A nanobody against a DUF3782 domain-containing protein

The surface this nanobody covers is mostly helical, with aromatic and aliphatic side chains set among charged and polar ones, and with some loop residues besides. It belongs to a DUF3782 domain-containing protein from Methanospirillum hungatei.

Target sequence: MDSEKSFRNGLAEILAGTGYSVQNFVTSDTKGVVFGRPAEIDIDVIIKGDRTIVVEIKSSVSKSDVFIFLKKVDFYRQISGKQVDNILMITPYIDDAARDIACQYNIIVCDTLSDIKPSIQKA

Starting nanobody: QVQLVESGGGLVQAGGSLRLSCVVSGSVSSRSLMGWYRQAPGKQRELVAAILSGGATDYVDSVKGRFTISKDNAKKTVYLQMNSLKPEDTADYFCNLTDFGKRSGSVWGQGTQVTVSS

Structure prediction before any mutation:
């Protein structure tokens, strides 16, 4: 079972009626912004009006995952030209080193779907 | 405007060492990511090492134990200490900065050539 797909479906249900929409992009990073070489990049975004939140859904998060997420955020800023208002990781498991970096970079970390709506409303 | 200037490349025999420097000019927030990348002739550019503003580091597997990324905040300089150099390390080495405290963009340096002879 693809737990990331299940989280994404649950996210769409939680945000139903709020005015936020969930979008998933799979696109080419030909300039190597994320990995330093050409690659296909998968990005999730929550949008309401002009407010944009870049989201990463993972079953677990390590230090490397946070590095990659930050590069994905940068890539999204470049390809969309949009201001990114918040960045959010949804994961039931995050190690201590990754959590410390997330805190430093103002990454919102939610370990349950019930935390998402309050977190993005307060941000 | 942020600018990056690399230095320290050159010709070195296999087994030797070099230290690359990347001097940052301009204003950089406390939420930045810097890295060293390399591009060998005919190949795609690849990540070598990265460092966050808070000091956490990461490396591609092929350089772990041989290369060390570090920074000197007072000099606004990021270093790549390259030890036990191999001919396959031959490449142009580029410094990159991404600033998450600003709305756009990453910045690249001009590159510095490293050539490792056998």
């Amino acid at each position: 079972m693809d737990s990331e797909k299940s989280f994404r479906n649950g996210l769409a249900e939680i945000l139903a009626g709020t005015g936020y929409s969930v979008q998933n992009f799979v696109t080419s990073d030909t300039k190597g912004v994320v990995f330093g070489r050409p690659a296909e990049i998968d990005i999730d975004v929550i949008i309401k009006g002009d407010r944009t939140i870049v989201v990463e859904i993972k079953s677990s998060v390590s230090k490397s995952d946070v590095f990659i997420f930050l590069k994905k955020v940068d890539f999204y800023r470049q390809i969309s030209g949009k201001q990114v208002d918040n960045i959010l990781m949804i994961t039931p498991y995050i190690d201590d080193a990754a959590r410390d970096i997330a805190c430093q970079y103002n990454i919102i970390v939610c370990d349950t779907l019930s935390d998402i709506k309050p977190s993005i409303q307060k941000a | 405007q942020v600018q990056l200037v690399e230095s320290g490349g050159g010709l070195v025999q296999a087994g030797g060492s070099l230290r690359l420097s990347c001097v940052v000019s301009g204003s950089v927030s406390s939420r930045s990511l810097m890295g060293w990348y390399r591009q060998a002739p005919g190949k795609q550019r690849e990540l070598v090492a990265a460092i966050l503003s808070g000091g956490a580091t990461d490396y591609v597997d092929s350089v772990k134990g041989r290369f060390t990324i570090s920074k000197d905040n007072a000099k606004k300089t990021v270093y790549l200490q390259m030890n036990s150099l191999k001919p396959e390390d031959t490449a142009d080495y580029f410094c990159n900065l991404t600033d998450f405290g600003k709305r756009s963009g990453s910045v690249w340096g001009q590159g510095t050539q490293v050539t490792v002879s056998s």

Residues are numbered sequentially along each chain, not by an antibody scheme. At the outset, the binder's CDR1 meets target Tyr105, CDR2 lies over Phe67, Ile101 and Tyr105, and CDR3 reaches Leu70, Val73, Asp74 and Gln83. All structures and binding outcomes here are computed, not measured. Each mutant is made from the running best and compared with it.

Mutant 1. Following the edit of serine 106 to asparagine in CDR3, the binder is predicted to bind more strongly. The serine only grazes target Asp74 and Gln78, whereas the asparagine hydrogen-bonds to Asp74. The longer side chain probably brings a donor within reach of the carboxylate, outweighing looser contact between binder Ala50 and target Phe67. The edit is kept.

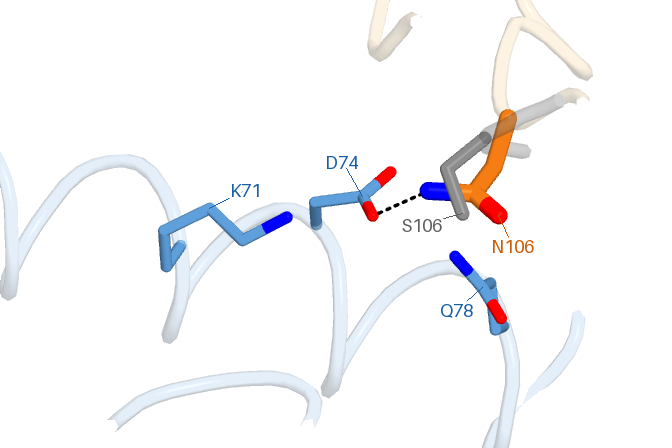
Serine 106 to asparagine, with the old side chain gray, the new one orange, and target Lys71, Asp74 and Gln78 blue. In every panel, a dashed line is a polar contact in that particular model; the text goes by what most predictions agree on, which may be fewer bonds.

Mutant 2. The predicted effect of aspartate 99 to tyrosine, in CDR3, is severely detrimental. The aspartate makes only marginal contact with target Arg77, and the mutant cannot be placed reliably on the target. So faint a contact does not explain so large a loss. Aspartate stays.

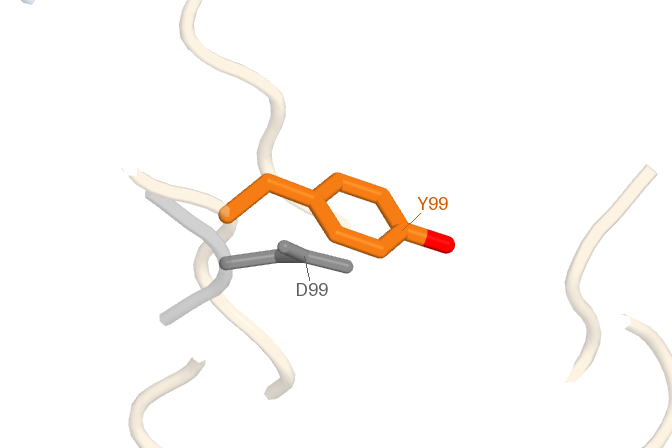
Aspartate 99 to tyrosine, with no target residue near enough to draw.

Mutant 3. With serine 32 to aspartate in CDR1, the modelled binder may well bind less avidly. Its backbone hydrogen bond to target Tyr105 survives, but contacts shift elsewhere. Binder Arg31 and Leu47 settle against target Gln104 and Gly36, while binder Glu46 and Arg103 lose hydrogen bonds to target Gly36 and Gln83, respectively. The exchange appears to be a poor one, and the edit is dropped.

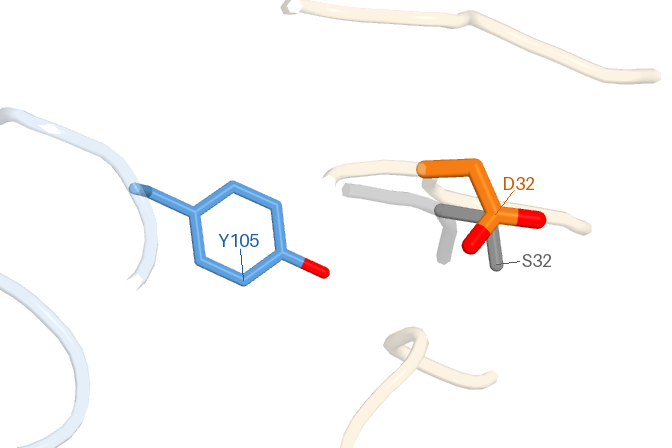
Serine 32 to aspartate, beside target Tyr105.

Mutant 4. According to the model, arginine 103 to tryptophan in CDR3 likely diminishes binding greatly. The arginine hydrogen-bonds to target Gln83 and, through its backbone, to target Arg77; with tryptophan, no dependable binding mode emerges. A rigid indole may fit badly where a flexible, polar chain lay. The running best stands.

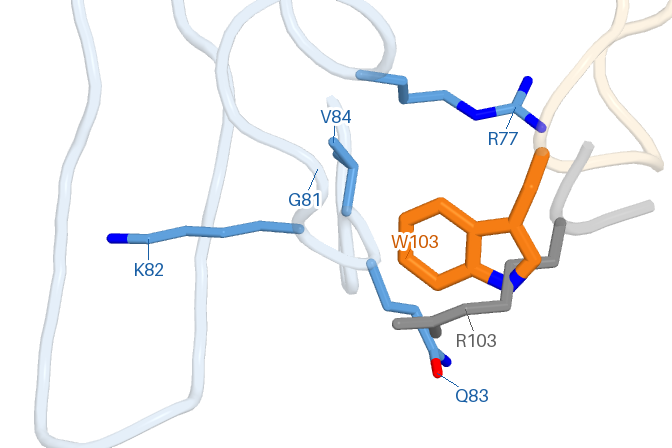
Arginine 103 to tryptophan, near target Arg77, Lys82 and Gln83.

Mutant 5. The variant with glycine 54 to lysine in CDR2 and asparagine 96 to isoleucine in CDR3 is expected to bind far less avidly than the running best. The original residues merely brush target Gln104 and Lys71, respectively, and the mutant's placement is uncertain. These contacts do not account for the loss, nor can either edit be singled out. Both are discarded.

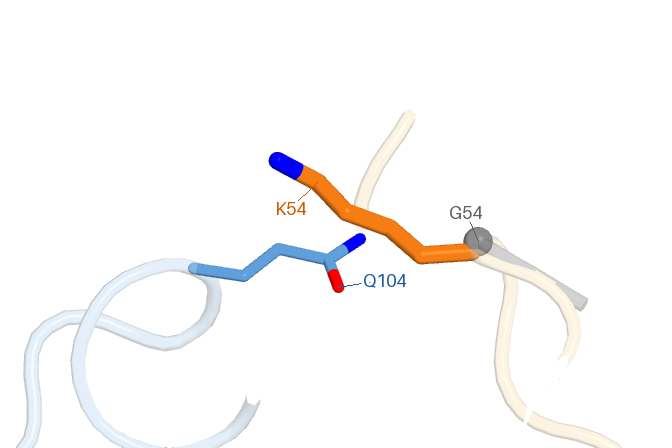
Glycine 54 to lysine near target Gln104, with the mutant laid onto the earlier design's pose.

Mutant 6. Changing aspartate 99 to serine makes the binder bind much worse in the prediction. In place of the light touch on target Arg77, there is no trustworthy complex to inspect. Since both a small and a large replacement fail, the aspartate may support the shape of CDR3 or offer a useful negative charge near Arg77. It is retained.

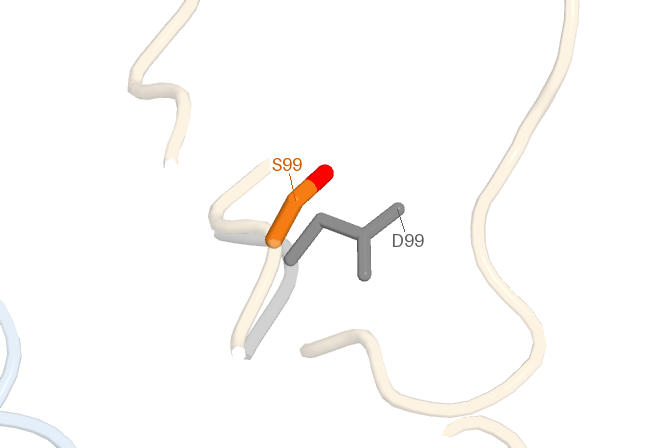
Aspartate 99 to serine, with no target residue within drawing distance.

Mutant 7. Following threonine 98 to proline in CDR3, the binder is predicted to bind far more weakly. The threonine rests against target Asp74, while the proline mutant finds no convincing fit. Proline removes a backbone NH and restricts the chain, which may distort the loop. The edit is rejected.

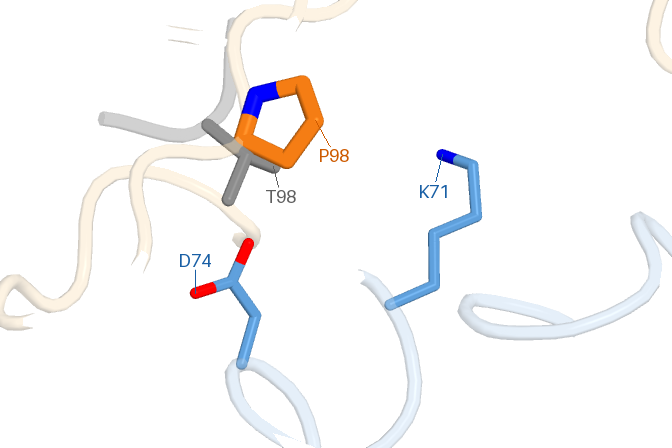
Threonine 98 to proline, beside target Lys71 and Asp74.

Mutant 8. The computed effect of glycine 54 to aspartate together with arginine 103 to glutamine is strongly detrimental. Beforehand, the glycine skims target Gln104 and the arginine bonds to target Arg77 and Gln83; afterwards, contacts cannot be assigned with confidence. Lost glycine flexibility or the shift toward negative charge could be responsible, but the pair does not separate them. Neither edit is kept.

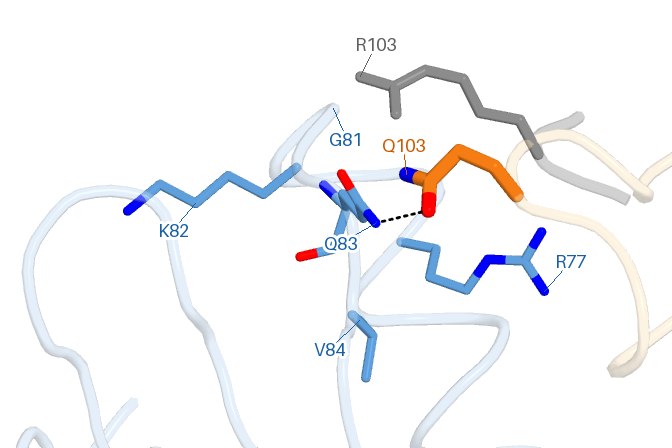
Arginine 103 to glutamine, near target Arg77, Lys82 and Gln83.

Mutant 9. With alanine 50 to serine in CDR2 and arginine 103 to lysine, the modelled binder may well bind more avidly. Where the alanine hardly reaches target Phe67, the serine lies against the ring and hydrogen-bonds to target Lys71. The lysine preserves the backbone bond to target Arg77 and leans on target Gln83 instead of hydrogen-bonding to it. Binder Leu47 also gains contact with target Gly36 and Lys71. This comparison cannot divide the credit, and both edits go forward.

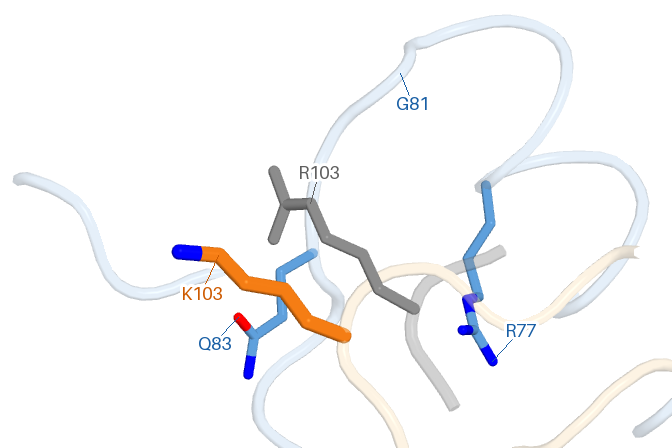
Arginine 103 to lysine, near target Arg77, Gly81 and Gln83.

Mutant 10. By the model's account, leucine 52 to alanine in CDR2 with asparagine 106 to glutamine likely diminishes binding sharply. The leucine spans target Phe67, Ile101 and Tyr105, and the asparagine bonds to target Asp74; the mutant has no well-defined position. Alanine may leave the hydrophobic patch uncovered, or glutamine may overshoot the carboxylate. Both edits are set aside.

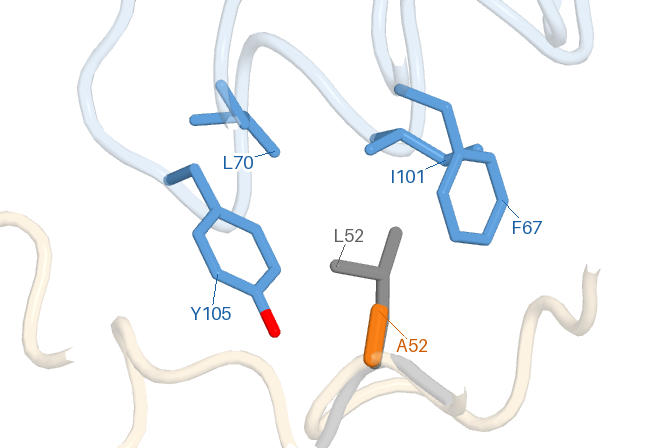
Leucine 52 to alanine, laid onto the earlier design's pose among target Phe67, Leu70, Ile101 and Tyr105.

Mutant 11. The serine 50 to alanine variant is expected to bind less avidly than the running best. Alanine still contacts target Phe67, but the hydrogen bond to target Lys71 disappears. This reversion isolates the serine and suggests that its hydroxyl contributes by pairing with the lysine's ammonium group. Serine stays.

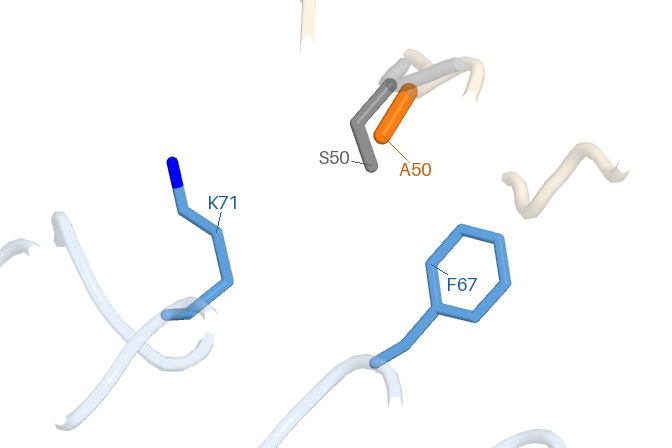
Serine 50 to alanine, beside target Phe67 and Lys71.

Mutant 12. Changing alanine 56 to serine in CDR2 makes predicted binding worse. The alanine sits snugly against target Phe67, whereas the serine only skirts target Lys63, Phe67 and Ile101, and binder Leu47 loses contact with target Lys71. Unlike the hydroxyl at binder position 50, this one finds no bonding partner and probably suits its nonpolar neighbours poorly. Alanine is retained.

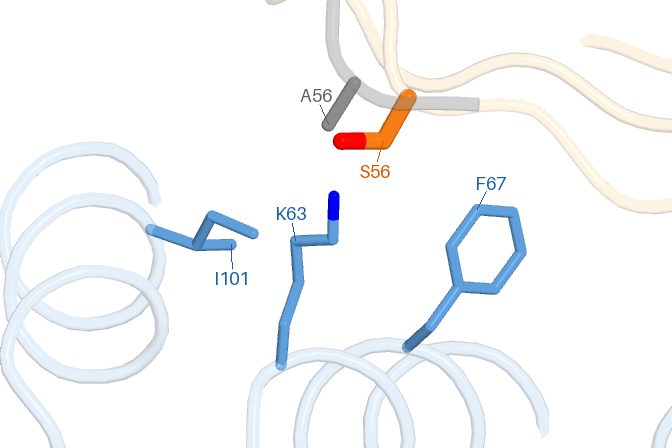
Alanine 56 to serine, near target Lys63, Phe67 and Ile101.

Mutant 13. Following phenylalanine 100 to histidine in CDR3, the binder is predicted to bind much more weakly. The phenyl ring nestles among target Leu70, Val73, Asp74 and Tyr105, but the histidine mutant gives no credible arrangement. A smaller, more polar ring is probably a poor match for this largely hydrophobic site. The edit is dropped.

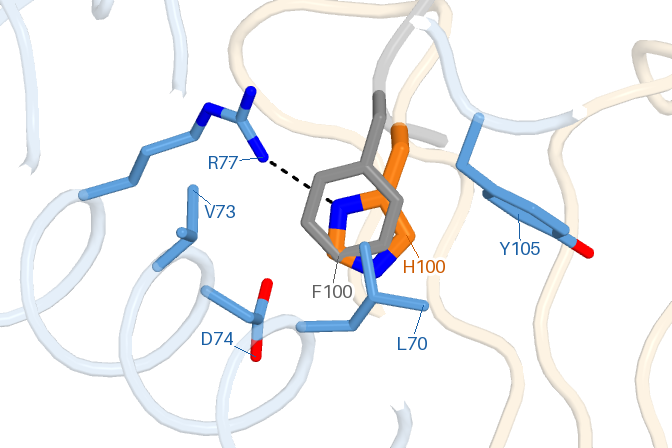
Phenylalanine 100 to histidine, among target Leu70, Val73, Asp74, Arg77 and Tyr105.

Mutant 14. The computed effect of lysine 102 to histidine in CDR3 is detrimental. The lysine's backbone hydrogen-bonds to target Arg77, while the histidine holds no consistent contact, although binder Ala56 and Asp58 newly meet target Ile101 and Ser64, respectively. The side chain may influence how the loop presents its backbone. Lysine stays.

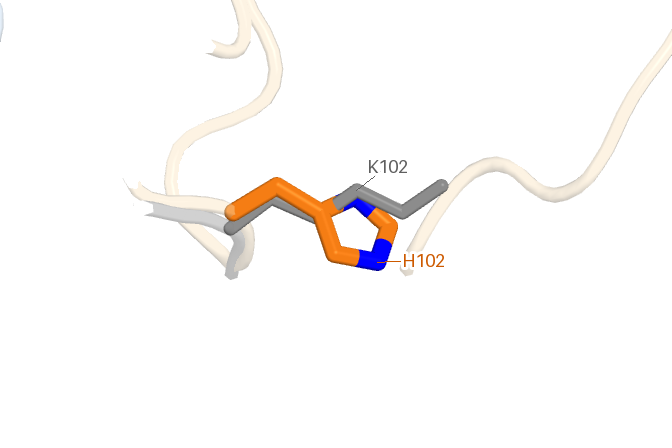
Lysine 102 to histidine, with the old binder laid onto the new pose and no target residue close enough to draw.

Mutant 15. With threonine 98 to isoleucine, the modelled binder may well bind more avidly. In the running best, the threonine both touches and hydrogen-bonds to target Asp74; isoleucine keeps only the packing. Binder Ala56, Asp58 and Asn106 gain close contact with target Ile101, Ser64 and Asp74, respectively, while binder Leu47 and Lys103 ease away from target Lys71 and Gln83. Unlike proline, isoleucine preserves threonine's backbone NH and beta branching, so shape may matter more here than the hydroxyl. The edit is kept.

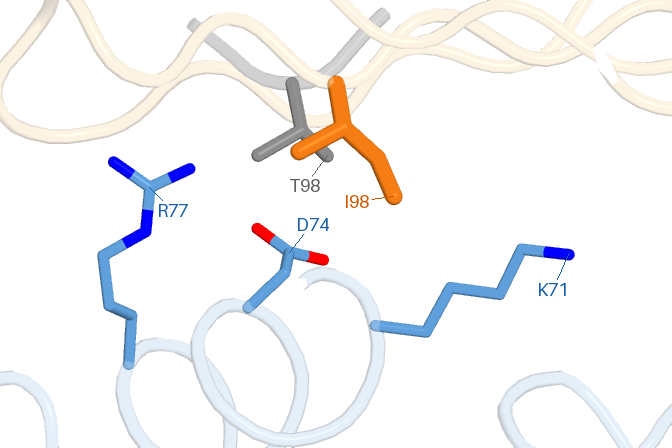
Threonine 98 to isoleucine, beside target Lys71, Asp74 and Arg77.

Mutant 16. In the model, serine 53 to leucine in CDR2 with isoleucine 98 to tyrosine likely diminishes binding greatly. The serine bonds to target Tyr105 through both backbone and side chain, and the isoleucine abuts target Asp74; the mutant cannot be positioned reliably. The lost hydroxyl or added bulk at either site could be to blame. Neither edit goes forward.

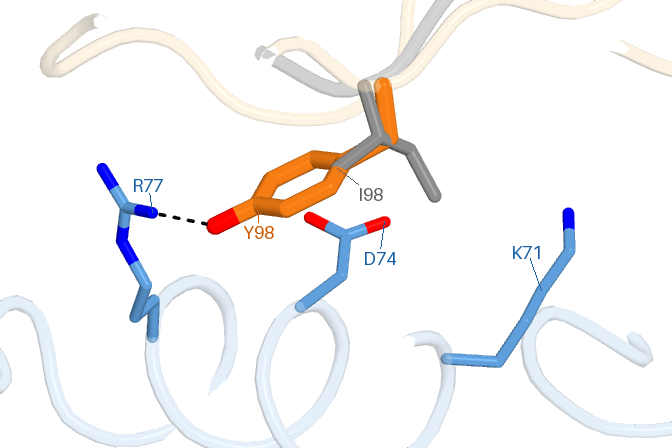
Isoleucine 98 to tyrosine, beside target Lys71, Asp74 and Arg77.

Mutant 17. The variant with leucine 33 to serine in CDR1 is expected to bind far less avidly than the running best. The leucine presses against target Phe67 and Lys71, while serine leaves the binding mode unresolved. A short polar group probably cannot cover the ring and the lysine's aliphatic stem. Leucine is retained.

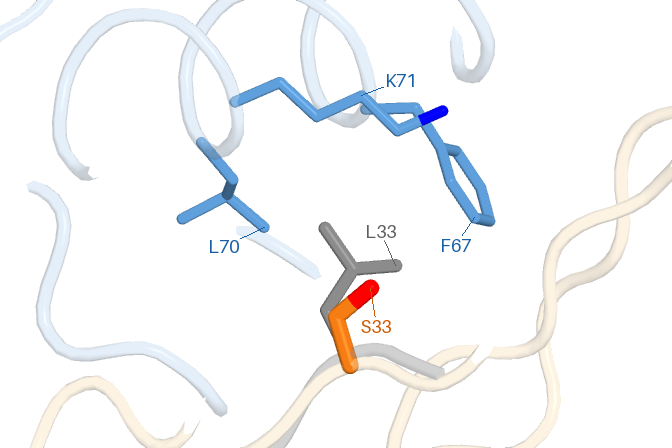
Leucine 33 to serine, laid onto the earlier design's pose near target Phe67, Leu70 and Lys71.

The best design overall is mutant 15, which carries alanine 50 to serine, threonine 98 to isoleucine, arginine 103 to lysine and serine 106 to asparagine. It is predicted to bind far better than the starting nanobody, and its interface is modelled with confidence.

Final sequence: QVQLVESGGGLVQAGGSLRLSCVVSGSVSSRSLMGWYRQAPGKQRELVASILSGGATDYVDSVKGRFTISKDNAKKTVYLQMNSLKPEDTADYFCNLIDFGKKSGNVWGQGTQVTVSS

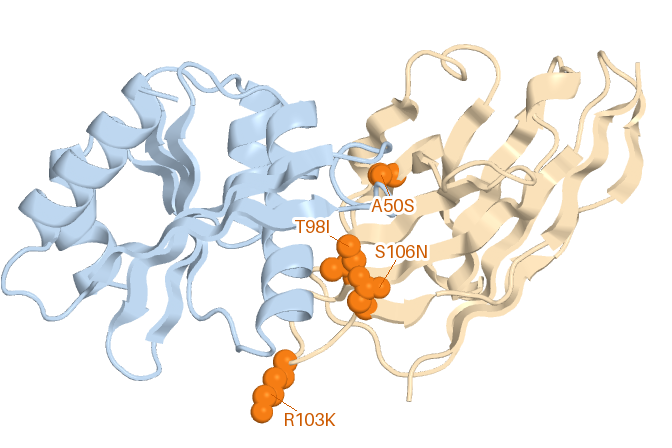
The whole final complex, with the target pale blue, the binder pale orange, and side chains that differ from the start as orange spheres.

Against this target, the predictions favor nonpolar cover for the helical face: binder Leu33 over target Phe67 and Lys71, Phe100 among target Leu70, Val73 and Tyr105, and Ala56 beside target Ile101. Binder Leu52 bridges the same patch, though it is never edited alone. In the framework, the untested Tyr37, Gln44, Leu47 and Trp108 meet the target loop bearing Val33, Gly36 and Pro38.

Polar side chains are favored where they reach a partner, as binder Ser50 does with target Lys71 and binder Asn106 with target Asp74; binder Ser53 similarly engages target Tyr105. Within CDR3, the predictions prefer a branched isoleucine at 98, aspartate at 99 and lysine at 102, the latter two bonding to target Arg77 through their backbones, and they accept a long, flexible cation at 103. They disfavor polar replacements at binder positions 33, 56 and 100, aspartate at 32, proline at 98 and tryptophan at 103. Replacing binder Gly54 also warrants caution, although that evidence comes only from paired edits.